User: A phenylalanine sits on a strand of my target, a DUF2642 domain-containing protein from Bacillaceae, facing a 92-residue minibinder.

Target: MGLLFRSMLRNMQGTNTVITQVFTKCEETNLFGVTVVSVQENFVIFAGAGSGAGSVYYIRIGDILGIEL

Starting binder: SEEEERRFRPLLREMAQFPGAEPSVEEEVDEETGRLSAIVTLRKGGRELIIYLDADSIEVALRNLIASAERMGDEELAEVFRRLYEEWRARQ

This is the structural model for those sequences.
């Protein structure tokens, strides 16, 4: 994972920015309507927004293909 | 690899000129490994898509993005990813 993509995710950490979809290497685990909670060295913690509030997702950073805002 | 990087750069230039999607491409070379990667941003119809690509995983990444768009029923997005995949395959 490049520094630019990681920094983009880190800039969203702790904000109200809602990510419409997170694309992953396993499409069954794509996330919808989430915010970035924490960007760690090897994984990102996402949280559900709106109707998904209360859900927390751990995704390996190397499994992330992209996002839709 | 140097061969894959040679194929990768022309694809990035093609993506930067992709009509109807207002693309931007930001390249990065990892200082430790020397590997080329890119962030591709596609903006179309009020939607913004930000994709991470590198030469080692680009084929797998594009196939999964196509499948994801098809599963969503988003044919416009699927066509964008299919075009990118065809460009990548054409440069093999």
């Amino acid at each position: 994972m490049g520094l630019l993509f990681r920094s983009m995710l880190r800039n969203m950490q702790g904000t109200n920015t809602v990510i419409t979809q997170v694309f992953t290497k396993c499409e069954e685990t794509n996330l919808f309507g989430v915010t970035v909670v924490s960007v760690q060295e090897n994984f990102v913690i996402f949280a559900g927004a709106g109707s998904g509030a209360g859900s927390v997702y751990y995704i390996r950073i190397g499994d992330i293909l992209g996002i839709e805002l | 690899s140097e061969e894959e990087e040679r194929r990768f750069r022309p694809l990035l230039r093609e993506m930067a000129q992709f009509p109807g999607a207002e693309p931007s491409v930001e390249e990065e070379v990892d200082e430790e490994t020397g590997r080329l990667s890119a962030i591709v941003t596609l903006r179309k119809g009020g939607r913004e898509l930000i994709i991470y690509l590198d030469a080692d995983s680009i084929e797998v990444a594009l196939r999964n993005l196509i499948a994801s768009a098809e599963r969503m029923g988003d044919e416009e997005l699927a066509e964008v990813f299919r075009r990118l995949y065809e460009e990548w395959r054409a440069r093999q």

How do they meet?

Expert: That residue, target F23, touches binder L49, L65 and S68. The binder's third strand pairs with target L65 through L69, and its first strand meets the target's N-terminus. All structures and binding effects here are computed rather than measured, and may be mistaken.

User: Call the best binder so far the parent. What's the binding verdict on editing it with P10S and A61T?

Expert: Favorable: stronger predicted binding, so this mutant becomes the parent. In helix 2, the larger T61 rests against target L65, which alanine only grazed, and binder R71 gains a salt bridge to target E28. Position 10, in helix 1, stays off the interface, but neither edit is tested alone.

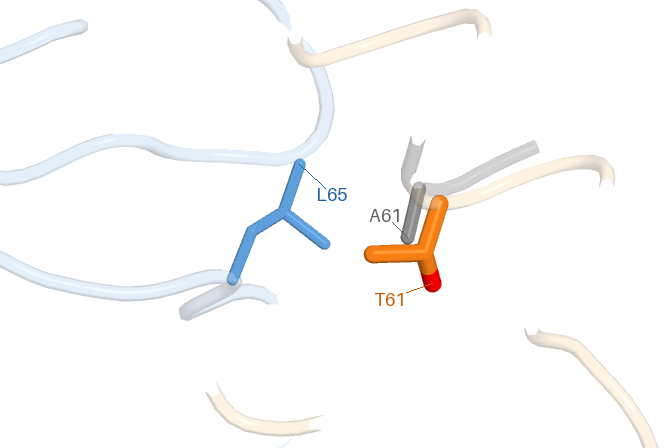
A61T beside target L65, with the old side chain gray, the new one orange and the target blue. Only one of the repeated predictions is pictured each time, with dashes for its possible hydrogen bonds; the text goes by what most predictions agree on, which may be fewer bonds.

User: What does I39T do to binding?

Expert: It strengthens predicted binding and is carried forward. This strand 2 position keeps target L4 and gives up F5, while binder D30 reaches target M1 and binder I51 reaches target F23. Some other contacts go, so the smaller side chain may let the interface settle differently.

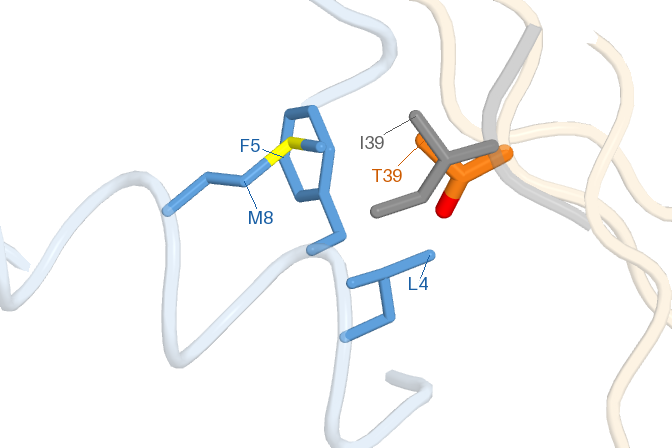
I39T with target L4, F5 and M8.

User: Do M72S and V80A strengthen the binder's hold?

Expert: Yes, modelled binding improves, and both join the parent. M72 in helix 2 only brushes target E68, and neither S72 nor position 80 in helix 3 has a lasting contact. A hydrogen bond to target Q21 passes from binder R71 to S68, which hardly explains the gain.

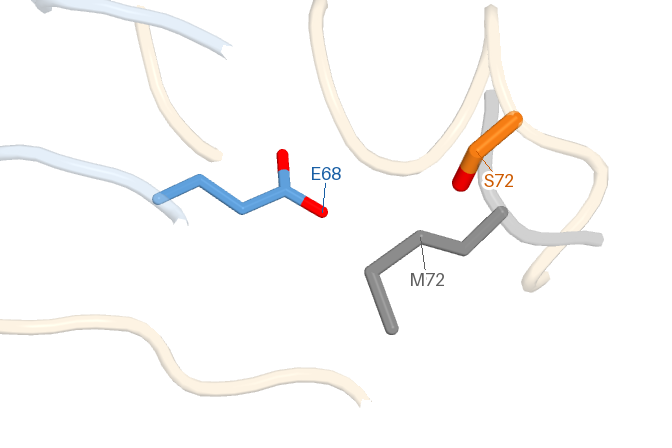
M72S near target E68.

User: What's the verdict on I50H?

Expert: Indifferent: no real predicted change, so the parent stays. Histidine keeps strand 3's backbone bond to target I67 and its contact with M8, trading target F5 for L69. Strand pairing uses the backbone, which may explain the tolerance.

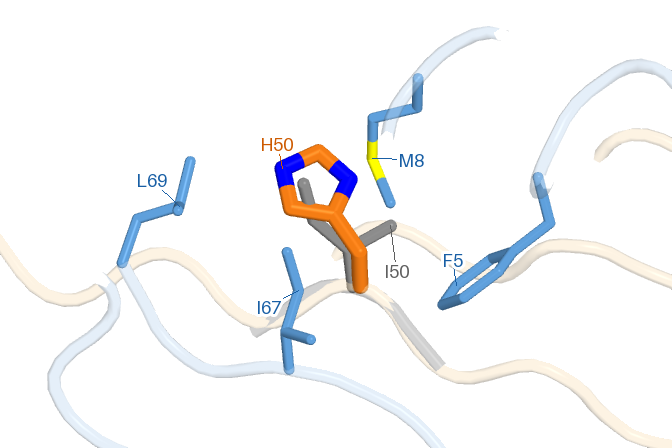
I50H among target F5, M8, I67 and L69.

User: What do D30G, I50M and Y52N do?

Expert: They weaken predicted binding and are dropped. Glycine in strand 1 loses aspartate's hydrogen bond and packing with target M1. In strand 3, both replacements keep their backbone pairing, but M50 leaves target F5 for M12 and L69, and N52 offers target M1 and F5 no aromatic ring. Poorer cover of the N-terminal region is a plausible cause.

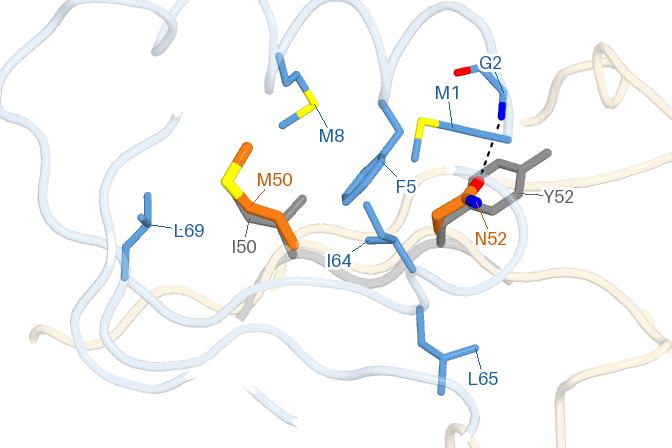
Y52N and I50M with target residues including M1, F5 and M8.

User: Do F8Y and T61A tighten the hold?

Expert: No, computed binding gets weaker, and the parent stands. Position 8 in helix 1 stays clear of the target, and position 61 skims target L65 either way. Binder L65 loses target F23, suggesting an indirect effect.

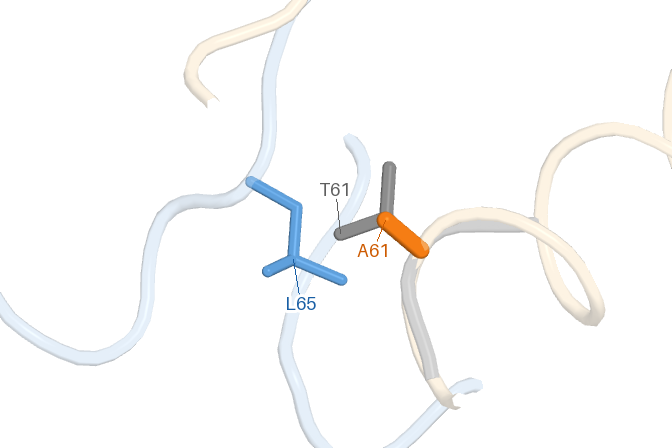
T61A beside target L65.

User: What's the verdict on E14Q with D56A?

Expert: Indifferent: predicted binding is about the same, and neither is kept. These helix 1 and loop positions lack lasting target contacts with or without their charges.

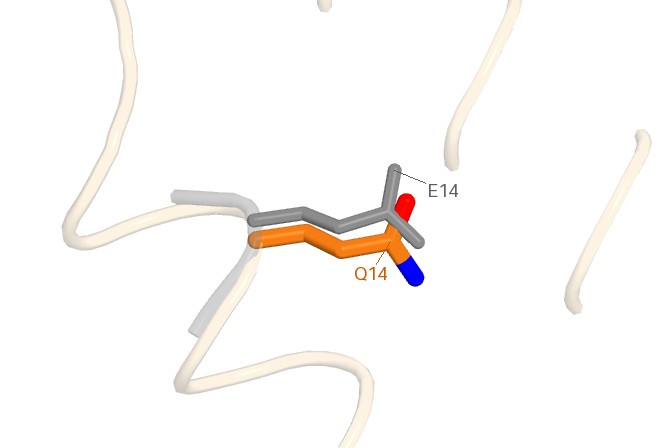
E14Q, with no target residue close enough to draw.

User: What does E14Q do alone?

Expert: Nothing notable; modelled binding holds steady, as does the parent. Neither side chain reaches the target. Together with the previous mutant, this suggests D56A matters little too.

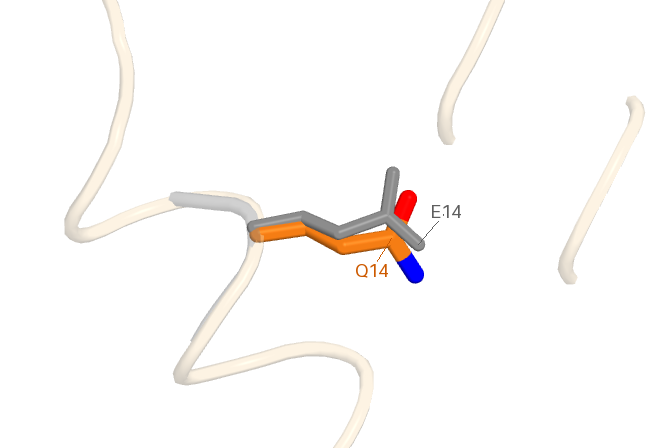
E14Q, with no target residue nearby.

User: Do L49K and T61I strengthen binding?

Expert: No, predicted binding gets far weaker, so both are discarded. In strand 3, L49 lies against target F23 and E68. Lysine forms a salt bridge with that glutamate but leaves the ring, while binder R47 and E31 lose their salt bridges. I61 gains target F23 and L65, evidently without compensating. Putting a charge where leucine covered an aromatic ring may be the main cost.

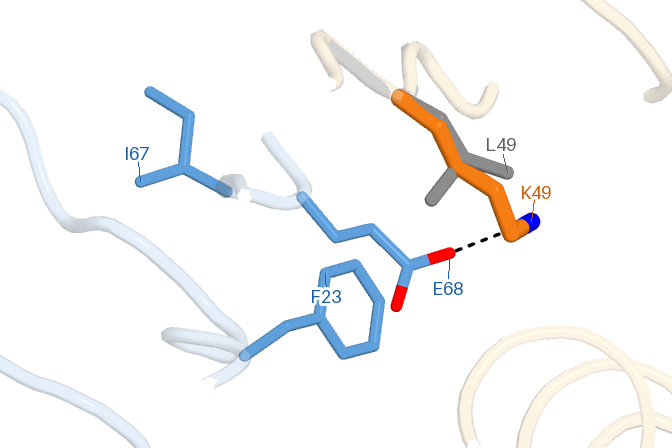
L49K with target F23, I67 and E68.

User: What's the verdict on E28V and V29I?

Expert: Indifferent: no real change is predicted, and the parent remains. In strand 1, valine loses E28's hydrogen bonds to the backbone of target L3 and L4, and I29 loses a faint touch on target G2. Binder E32 picks up target M1 and R6, perhaps offsetting that.

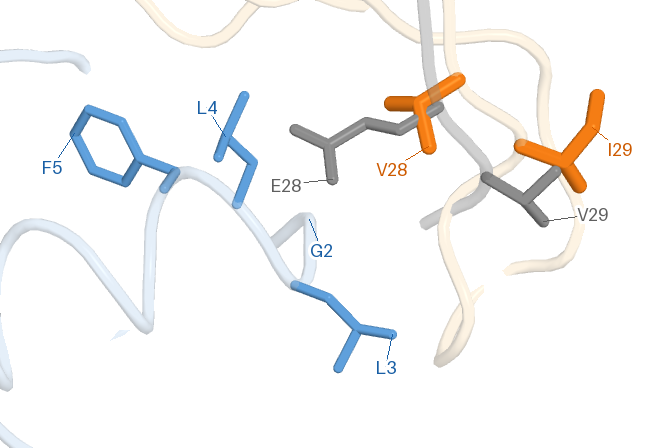
E28V and V29I beside target G2, L3, L4 and F5.

User: What do T61A, N64L and S68V do to binding?

Expert: They weaken predicted binding and are left behind. All sit in helix 2. L64 keeps target F23 but cannot make asparagine's hydrogen bonds to target N30 and the T24 backbone. V68 loses target Q21 and F23, and A61 slips away from target L65. This partly polar patch seems to suit hydrogen-bonding side chains.

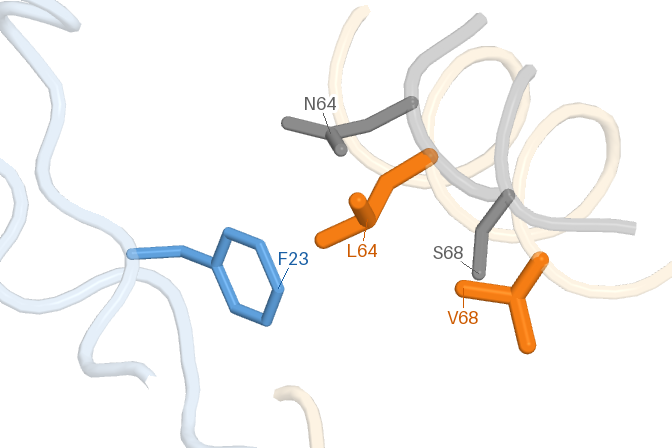
N64L and S68V near target F23, with the old binder laid onto the new pose.

User: Do R47P, I50R and N64E strengthen the hold?

Expert: No, modelled binding is much weaker, and they are rejected. Proline, which suits strands poorly, removes strand 3's salt bridge to target E68. R50 loses target F5 and brings charge among nonpolar side chains. In helix 2, E64 loses asparagine's bond to the target T24 backbone and sits near the like charge of target E27. Any of these could contribute.

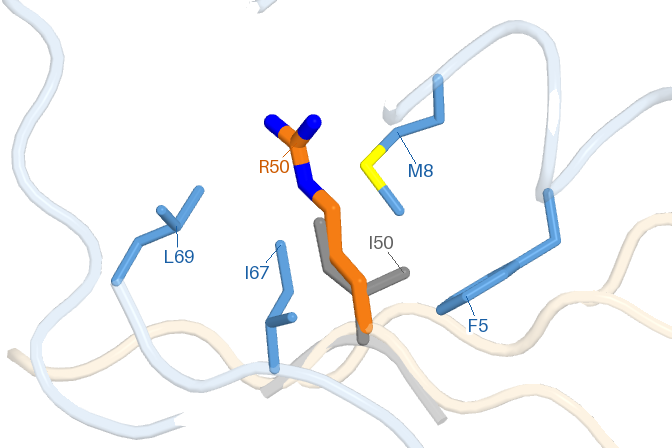
I50R among target F5, M8, I67 and L69.

User: What's the verdict on N64Y and A67L?

Expert: Unfavorable: weaker computed binding, so the parent stays. In helix 2, Y64 bonds to the target E27 backbone and reaches target L65, but gives up target F23, T24 and N30. L67 loses alanine's light touch on target E27. Binder I51 and L65 also leave target F23, so the added bulk may shift the fit.

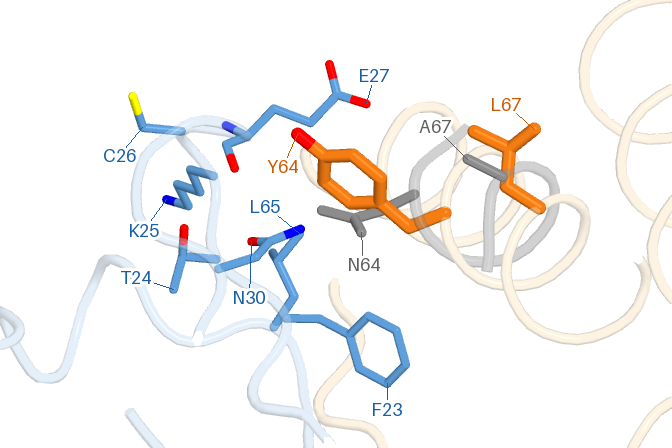
N64Y and A67L with target residues including F23, T24, E27 and N30.

User: What do E28H, N64M and S68N do?

Expert: They weaken predicted binding, and none is kept. H28 in strand 1 still touches target L4, and M64 and N68 in helix 2 still touch target F23, but all three positions lose their hydrogen bonds. Since an earlier mutant tolerates losing binder E28, the helix edits may matter more.

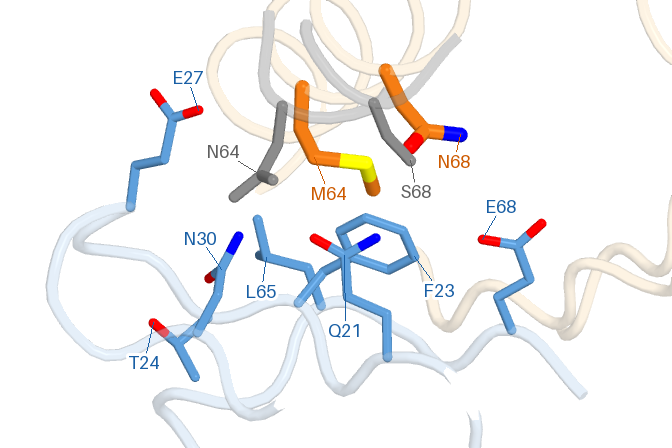
N64M and S68N with target residues including Q21, F23, T24 and N30.

User: Does E31V strengthen binding?

Expert: No, modelled binding stays roughly level, and the parent is unchanged. This loop position loses its salt bridge to target R6 but keeps its backbone bond to target M1 and contact with L3. The charge seems dispensable.

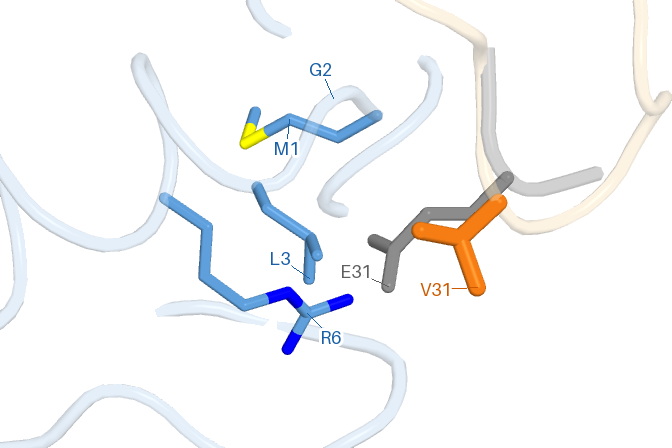
E31V beside target M1, G2, L3 and R6.

User: What's the verdict on F8Y, A55P and S57T?

Expert: Favorable: stronger predicted binding, making this mutant the parent. In the loop before helix 2, serine only grazes target L65, whereas threonine, with its extra methyl, nestles against target K25 and L65. Y8 in helix 1 and P55 stay off the interface, though proline may stiffen the loop. No edit is isolated here.

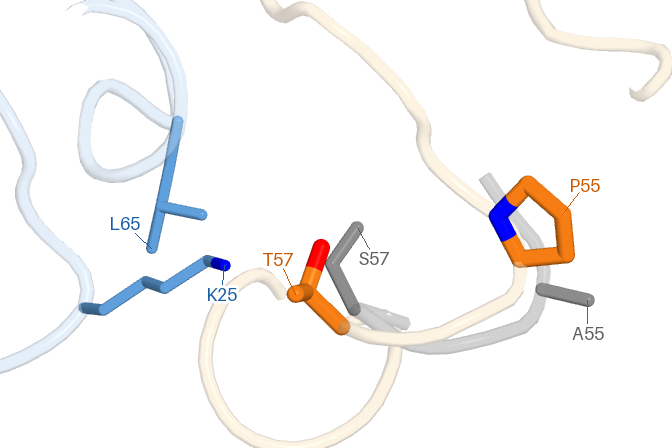
S57T and A55P with target K25 and L65.

User: What do D30S and V60A do?

Expert: Nothing notable; computed binding holds steady, and neither is adopted. S30 in strand 1 loses the hydrogen bond to target M1, and A60 in helix 2 loses most of valine's contact with target K25 and L65. Binder E32 gains target M1 and binder I50 gains target L69, possibly compensating.

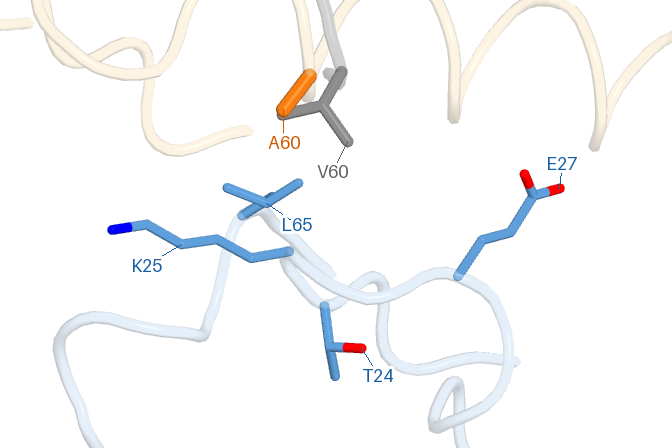
V60A with target T24, K25, E27 and L65.

User: Which binder is best overall?

Expert: The current parent, predicted to bind far better than the start, with a confidently modelled interface. It carries F8Y, P10S, I39T, A55P, S57T, A61T, M72S and V80A.

Final binder: SEEEERRYRSLLREMAQFPGAEPSVEEEVDEETGRLSATVTLRKGGRELIIYLDPDTIEVTLRNLIASAERSGDEELAEAFRRLYEEWRARQ

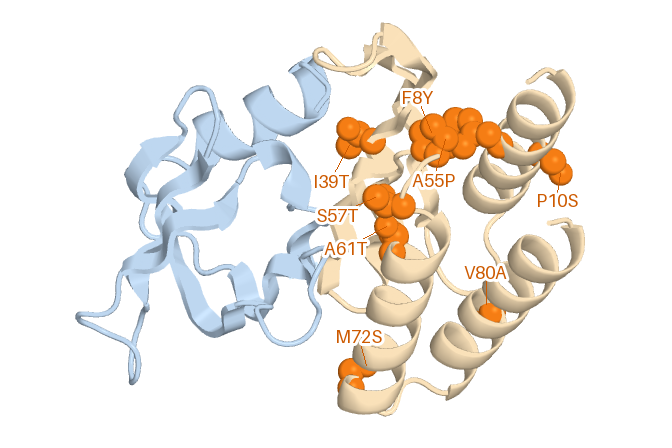
The final complex, target pale blue and binder pale orange, with side chains that differ from the start as orange spheres.

User: What does this target want from a binder?

Expert: The predictions favor backbone pairing from binder E48, I50 and Y52 to the target's last strand, with nonpolar L49, I51 and L65 covering target F23. Binder I50 and aromatic Y52 cover target F5, and T57 meets target K25 and L65. In helix 2, they favor compact hydrogen-bonding side chains, N64 and S68. Binder positions 28, 30 and 31 meet the target's N-terminus but tolerate some change.

They disfavor mutants with positive charge at binder 49 or 50, proline at 47, alanine or isoleucine at 61, or a bulky, nonpolar or acidic residue at 64, although each of those edits comes with others, so individual blame is uncertain.